# Reshaping a minibinder for a nuclear transport factor 2 family protein

The surface this binder covers has two parts: a pocket lined with aromatic and other oily side chains, and a rim where a helix and nearby loops mix hydrophobic patches with polar groups. It belongs to a bacterial protein of the nuclear transport factor 2 family. Every structure and outcome here is a computer prediction, not a laboratory measurement.

The target sequence: MATQSDPQSVIDRLQAAQNQHDLEAFLACIASDYQSEQPVHPDRAFHGREQVRKNWSVMFSGVPDFRSEMLRSVVEGDTVWTEWHWSGTHTDGRPFAMRGVTIFGVRDERIVWGRLYMEPVQQTGAGIDAQIERWAQGTPTENK

The starting binder, 75 residues long: SEADELFAEFLAGAREIGKRYGVSEETVDRYAGLYRLVNPDASRDQYDRFLRALDRELEEGGSPAEVLFKFIPFF

Folding the sequences together gives this model.
Amino acid sequence: MATQSDPQSVIDRLQAAQNQHDLEAFLACIASDYQSEQPVHPDRAFHGREQVRKNWSVMFSGVPDFRSEMLRSVVEGDTVWTEWHWSGTHTDGRPFAMRGVTIFGVRDERIVWGRLYMEPVQQTGAGIDAQIERWAQGTPTENK
Amino acid sequence: SEADELFAEFLAGAREIGKRYGVSEETVDRYAGLYRLVNPDASRDQYDRFLRALDRELEEGGSPAEVLFKFIPFF
């Protein structure tokens, strides 16, 4: 007898498709009327599964060794909160790495909306002291 | 077409930025083309934002690939 859908199982299938580079299995997890937003980059919001096809086609071709590691997930009703580490190598040989959180709404064994907070990993930088000093200085102003 | 003309302006801008930082036209064309593939209806404002991000990223020692993946919405 069929049981009520399990939102985590949809996300697990999504991740498996990511790691198999199986675009059709990936799209099978996505509702045709999928809604996407990236609140920190609102101009990147989109609607529809066909855009997901375009996005992940570029991902798999641009990072041929793409791997997806789910660091954590929490199911709250029909919503899954997930933490990811995405890694690989760009086709120009430079490291690809992203970390972040994605939040998925699941209905009828498919993801119907997503809210993404994924950021590139910066392996090097000036460090926290330099960052604090930059904030303390604010916008650069010069006596010219 | 109007969209093709806009892309041509975008591509010329990306090549100019790439030249300033020693990035080949082949590399620039590759990633500009991938950006358009994901965003076939990109506006002038969207192209301009990408060019500014490209300039900043290359100034900081990064690459066009790193810019591209800041602009792909994924899912």

The binder's second and fourth helices lie against the rim, and its tail reaches into the pocket. Each candidate makes one or two swaps in the current lead, the best binder so far.

## Arg30Tyr and Leu37Ile

Both swaps fall in the binder's second helix, where Arg30 only grazes target Thr91 and Leu37 rests on target Val58. If I had to sum up the predicted binding in two words, they'd be "far better."

The new Tyr30 lies against target Thr91 and hydrogen-bonds to the backbone of target Ser61, while Ile37 keeps leucine's contact. Binder Tyr31 also gains a hydrogen bond to the backbone of target Asp92. A tyrosine bridging two parts of the rim is a plausible explanation, though this pair cannot separate the swaps. Both carry forward.

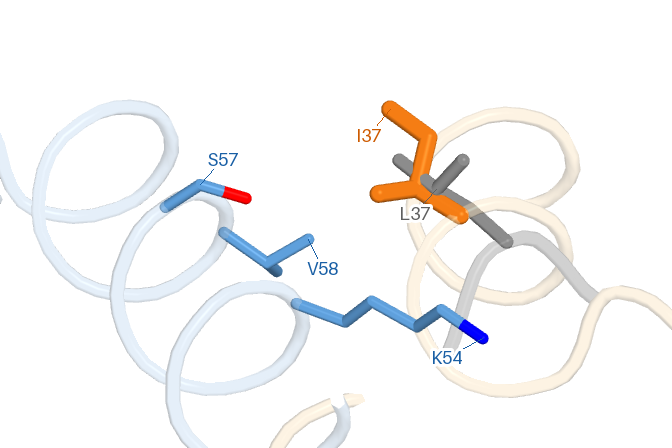
Leu37Ile, with the old side chain in gray, the new one in orange, and target Lys54, Ser57 and Val58 in blue. In every panel, a dashed line is a polar contact in that particular model; only those that persist from model to model count as bonds in the text.

## Phe75Leu

The binder's last residue, Phe75, sits in the pocket among target residues including Leu14, Phe26, Trp56, Trp86 and Phe104. Phe75Leu: a better predicted binder, and the new lead.

Leucine touches target Phe26, Tyr34, Val52 and Phe104, and its backbone hydrogen-bonds to target Tyr34 as well as Ser36. It gives up several contacts, but a smaller oily side chain may let the tail settle more comfortably.

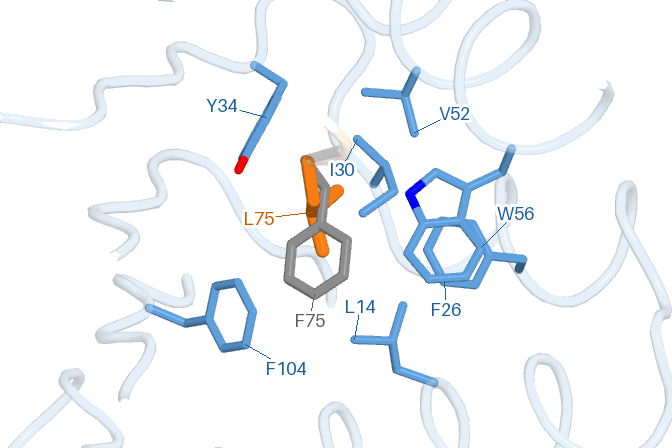
Phe75Leu among target Leu14, Phe26, Ile30, Tyr34, Val52, Trp56 and Phe104.

## Phe69Met and Pro73Phe

Phe69, in the binder's fourth helix, nestles against target Met59, Val63, His90 and Phe96. In the tail, Pro73 touches target Arg44, Phe46 and Asn55, with a backbone hydrogen bond to target Gln38. This variant's predicted affinity drops sharply, so the current lead stays.

No reliable bound arrangement emerges. Losing a flat ring at the rim or proline's constraint on the tail could each be responsible.

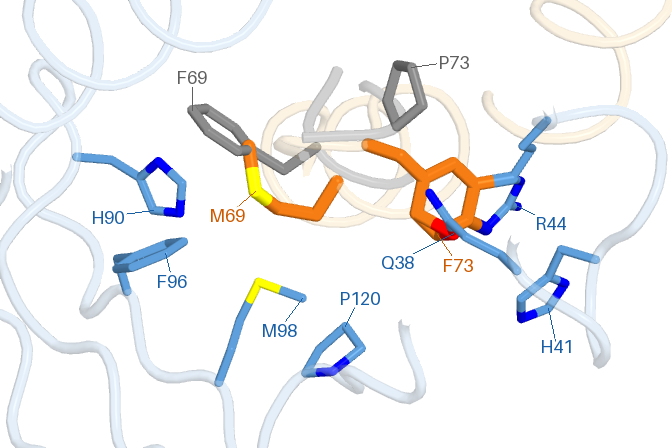
Phe69Met and Pro73Phe with target residues including Gln38, Arg44, His90 and Phe96.

## Glu66Lys and Leu75Lys

Glu66, on the binder's fourth helix, just brushes target Arg94, while Leu75 occupies the pocket. Binding after these swaps is expected to be greatly reduced, and neither is kept.

The binder cannot be placed with confidence. Burying lysine's charge among oily residues is probably costly, and a positive charge near target Arg94 may add repulsion.

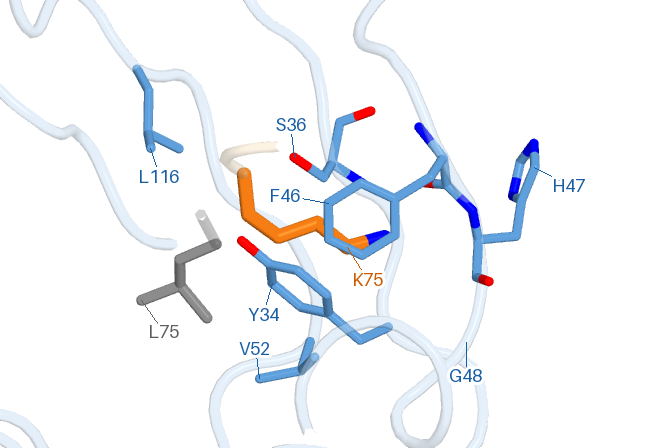
Leu75Lys, laid onto the earlier design's pose, with target residues including Tyr34, Ser36, Phe46 and Val52.

## Gly13Ala and Leu34Gln

Binder Gly13, in the first helix, has no lasting target contact, and binder Leu34, in the second, leans on target Val58. For this pair, computed binding is about steady, and the lead is unchanged.

Glutamine keeps that contact and adds a hydrogen bond to target Ser61, but binder Tyr30 no longer rests on target Thr91. The gain and loss may cancel.

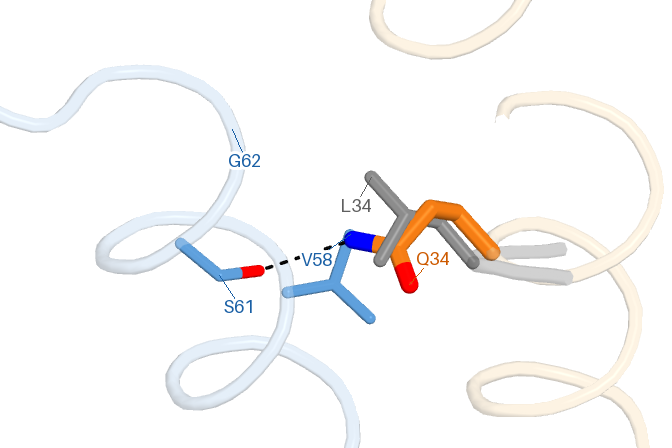
Leu34Gln beside target Val58, Ser61 and Gly62.

## Tyr31Leu and Phe74His

Binder Tyr31 hydrogen-bonds to target Thr91 and Asp92. In the tail, Phe74 presses against target Met59, Trp86 and Met98, while its backbone bonds to target Asn55 and Trp56. Summed up briefly, the prediction is far worse, and both swaps are dropped.

There is no dependable structure to inspect. Leucine lacks tyrosine's hydrogen-bonding hydroxyl, and histidine brings polar nitrogens into a greasy site, so either could hurt.

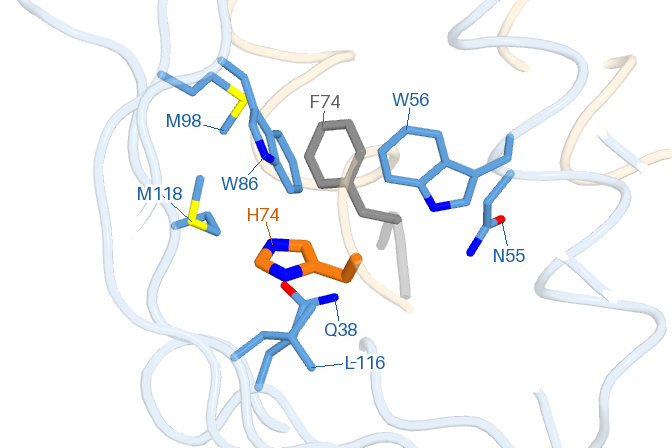
Phe74His with target residues including Asn55, Trp56, Trp86 and Met98.

## Tyr30Arg and Leu75Phe

These swaps restore two starting residues, replacing the tyrosine that spans target Ser61 and Thr91 and the leucine in the pocket. The result: a far worse predicted binder, which is set aside.

Arginine scarcely reaches target Thr91, and binder Tyr31 loses its bond to the backbone of target Asp92. Phenylalanine regains its broad pocket contacts but loses the backbone bond to target Tyr34. This design differs from the first candidate only at position 30 and falls further behind the lead, suggesting that Tyr30 itself helps.

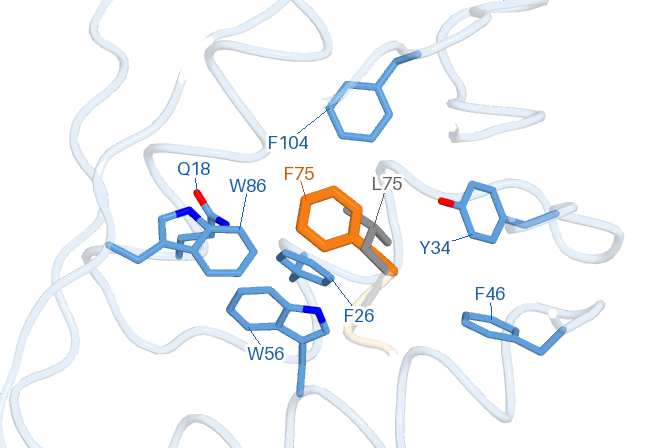
Leu75Phe with target residues including Phe26, Tyr34, Trp56, Trp86 and Phe104.

## Phe69Ile and Phe74Met

Both binder phenylalanines touch target Met59, with Phe69 also meeting target Phe96 and Phe74 meeting target Trp86. The variant's modelled affinity falls steeply, and the lead holds.

The prediction settles on no trustworthy complex. Both replacements are hydrophobic, so oiliness alone seems insufficient: at least one of these sites probably needs a ring's size and shape.

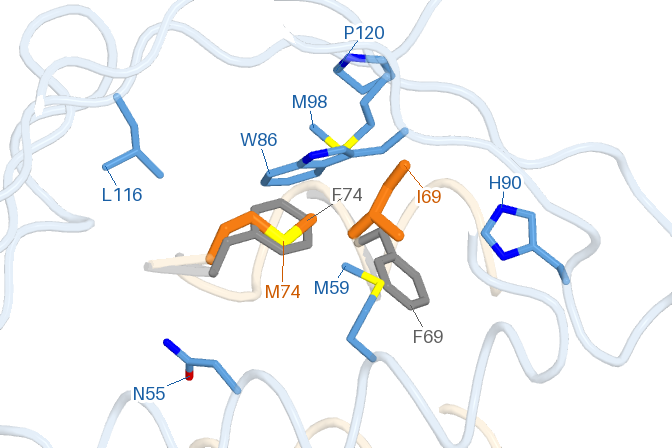
Phe69Ile and Phe74Met with target residues including Met59, Trp86, His90 and Met98.

## Thr27Glu

Thr27, in the binder's second helix, makes no consistent contact with the target. Predicted binding after Thr27Glu: reduced, so this candidate is not kept.

The glutamate lands near target Asp92. Both side chains are negative, making repulsion a likely cost.

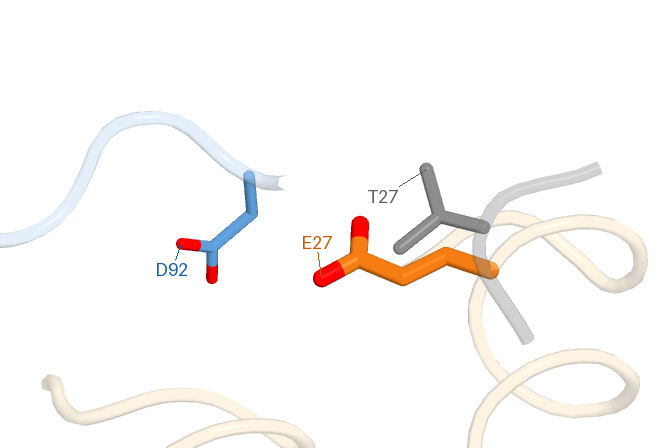
Thr27Glu near target Asp92.

## Tyr30Phe and Ala65Arg

Binder Tyr30 bonds to the backbone of target Ser61, and Ala65, in the fourth helix, sits against target His90. For these swaps, expected binding is much lower, and both are discarded.

Where the binder sits becomes uncertain. Phenylalanine lacks the hydroxyl needed for that bond, and arginine may crowd a spot that held only a methyl group. Their effects cannot be separated here.

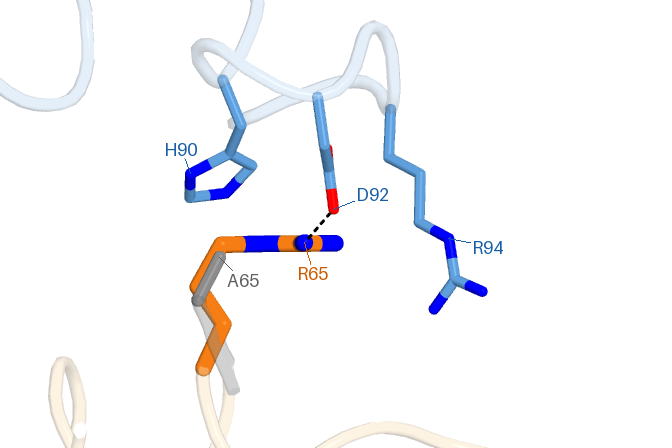
Ala65Arg with target His90, Asp92 and Arg94.

## Ala32Met

Ala32 lies in the binder's second helix without a stable target contact. In a word, the prediction for Ala32Met is better, and it joins the lead.

Methionine has no stable contact either, but its binder neighbor Tyr31 now rests against target Asp92. The benefit may be indirect, perhaps through a small shift in how the helix sits.

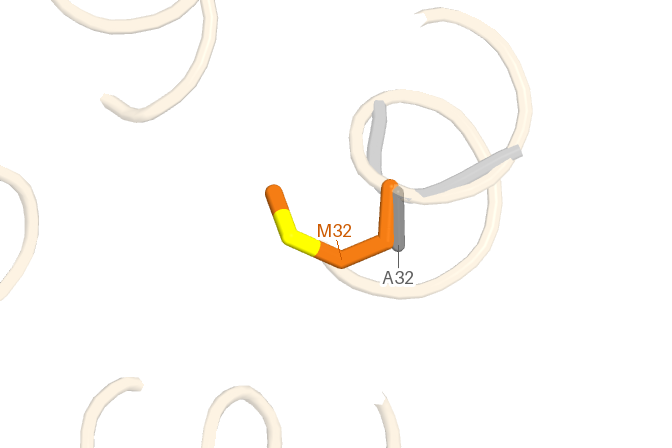
Ala32Met, with no target residue close enough to be drawn.

## Thr27Glu and Asn39Phe

Neither binder Thr27 nor Asn39, in the loop after the second helix, consistently touches the target. The two swaps together: a better predicted binder, and both carry forward.

Glu27 again sits near the like charge of target Asp92, and Phe39 finds no regular partner on the target. Binder Glu66 now leans on target Arg94, while binder Tyr31 loses its bond to the backbone of target Thr91. These contacts do not readily explain the gain. Since Thr27Glu alone hurt earlier, Phe39 or the recently added Met32 may offset its cost.

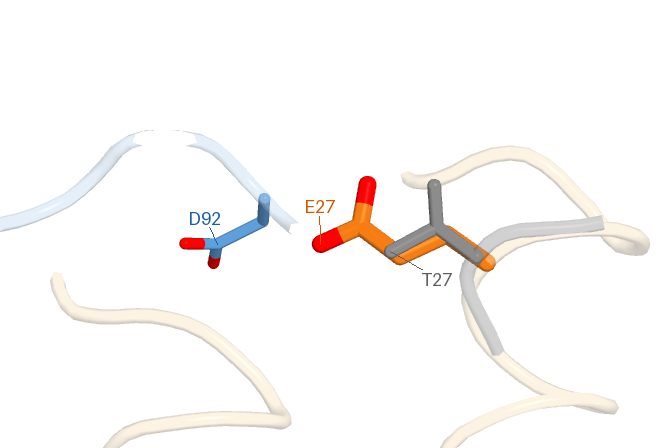
Thr27Glu alongside target Asp92.

## Ala65Thr

The methyl group of binder Ala65 tucks against target His90. With threonine there, predicted affinity decreases greatly, so alanine stays.

Threonine keeps the contact and adds a hydrogen bond to target His90, and binder Ser63 gains one to target Arg94. Those additions do not account for the loss. The site may be too tight for a larger side chain, which would also fit the Ala65Arg candidate, and threonine's branching suits helices less well than alanine does.

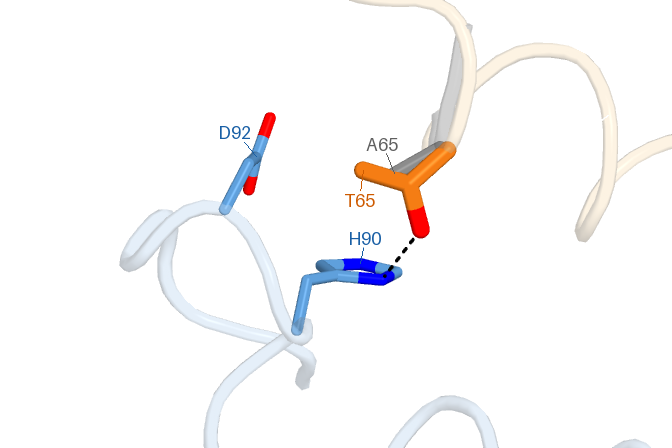
Ala65Thr beside target His90 and Asp92.

## Leu75Met

In the current lead, Leu75 touches target Phe26, Ile30, Tyr34, Val52 and Phe104. Computed binding after Leu75Met: essentially unchanged, and leucine remains.

Methionine reaches target Leu14, Phe26 and Phe104 and preserves the backbone bonds to target Tyr34 and Ser36. The pocket seems to accept either medium-sized hydrophobic side chain.

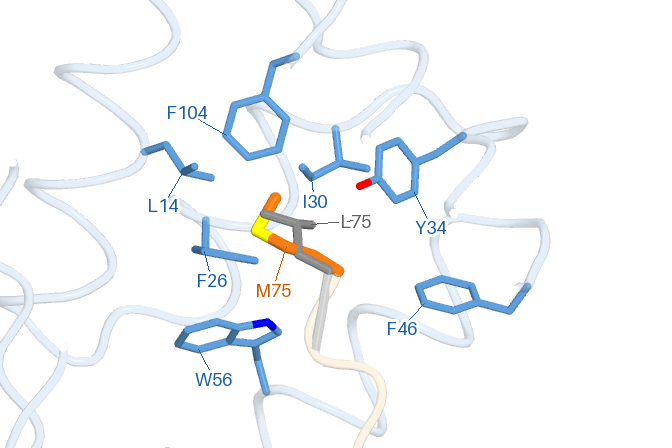
Leu75Met with target residues including Leu14, Phe26, Tyr34 and Phe104.

## Glu5Arg and Glu59Ala

These glutamates, in the binder's first and third helices, have no persistent target contacts. For the pair, predicted binding is about level, and neither swap is adopted.

The replacements also stay out of the interface, which probably explains why a sizeable change in charge matters so little.

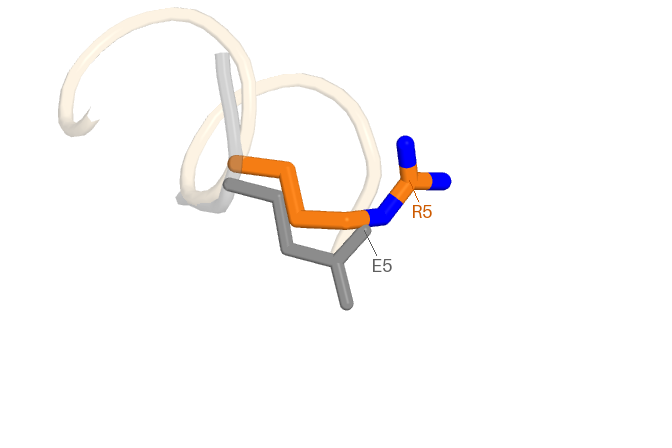
Glu5Arg, with no target residue near enough to show.

## Leu75Ala

This swap trims the binder leucine lying between target Phe26, Val52 and their pocket neighbors to a methyl group. My one-word summary of the prediction is "worse," and the lead keeps leucine.

Alanine retains the backbone bonds to target Tyr34 and Ser36 but loses the side-chain packing. Binder Pro73 trades its backbone bond from target Gln38 to Asn55, and binder Phe74 loses its bonds to target Asn55 and Trp56. Despite some new packing nearby, an underfilled pocket seems to hold the tail less well.

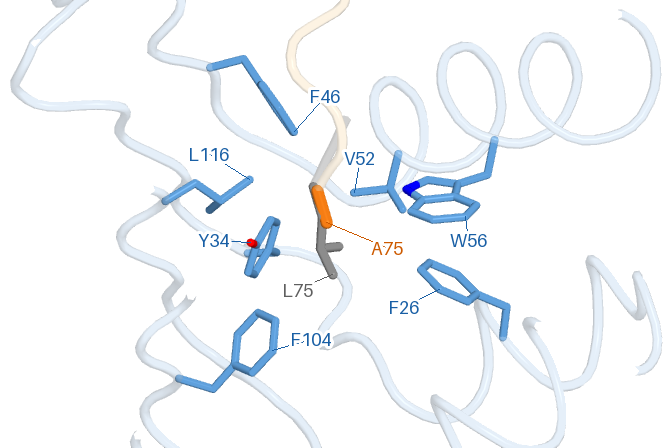
Leu75Ala with target residues including Phe26, Tyr34, Val52 and Phe104.

## Ser63Trp and Ile72Leu

Binder Ser63, in the loop before the fourth helix, hydrogen-bonds to target Asp92 and touches target Arg94. Ile72, in the tail, rests on target Asn55. The variant's expected affinity plunges, and neither swap is kept.

No convincing placement is found. Tryptophan may be too bulky for serine's polar niche, although the change of shape at position 72 could also contribute.

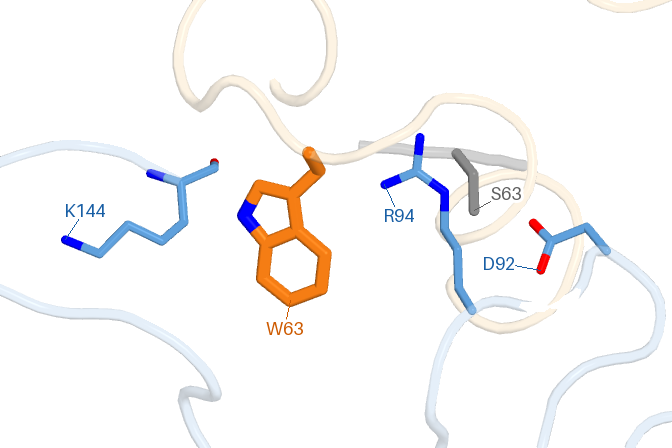
Ser63Trp, laid onto the earlier design's pose, with target Asp92, Arg94 and Lys144.

## The final design

The best design is the lead produced by the Thr27Glu and Asn39Phe candidate, which also carries Arg30Tyr, Ala32Met, Leu37Ile and Phe75Leu. It is predicted to bind far better than the start, with a confidently modelled interface.

Its sequence: SEADELFAEFLAGAREIGKRYGVSEEEVDYYMGLYRIVFPDASRDQYDRFLRALDRELEEGGSPAEVLFKFIPFL

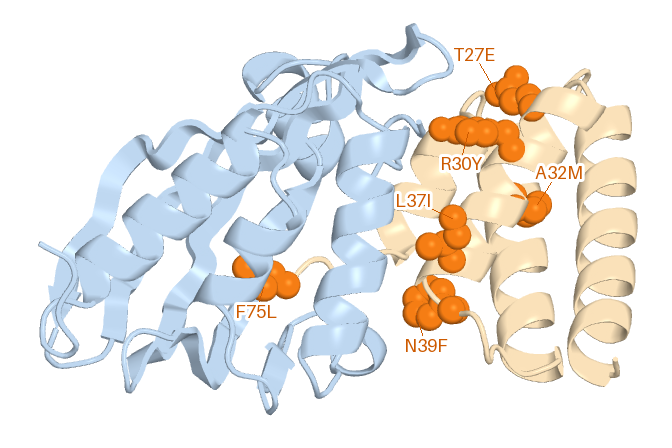
The final complex, with the target in pale blue, the binder in pale orange, and side chains that differ from the start as orange spheres.

## What this target wants from a binder

In the pocket, the predictions favor a medium-sized hydrophobic residue at binder position 75, with its backbone bonded to target Tyr34 and Ser36. Leucine and methionine do about equally well, while phenylalanine and alanine trail leucine. The predictions also favor keeping binder Phe69, Pro73 and Phe74, though these were only changed in paired swaps.

At the rim, they favor tyrosines at binder positions 30 and 31, hydrogen-bonding to target Ser61, Thr91 and Asp92. Binder Leu34, Ile37 and Val38 cover target Val58, with glutamine apparently tolerated at 34. Small residues seem to suit the target loop around His90: alanine at binder position 65 and, less certainly, serine at 63. Binder Met32 helps without a steady contact of its own.

The changes to avoid, by these predictions, are a charge in the pocket, extra bulk at position 65, and the loss of the rings at 69 and 74. A negative charge near target Asp92 is also disfavored on its own, even though the final design carries one.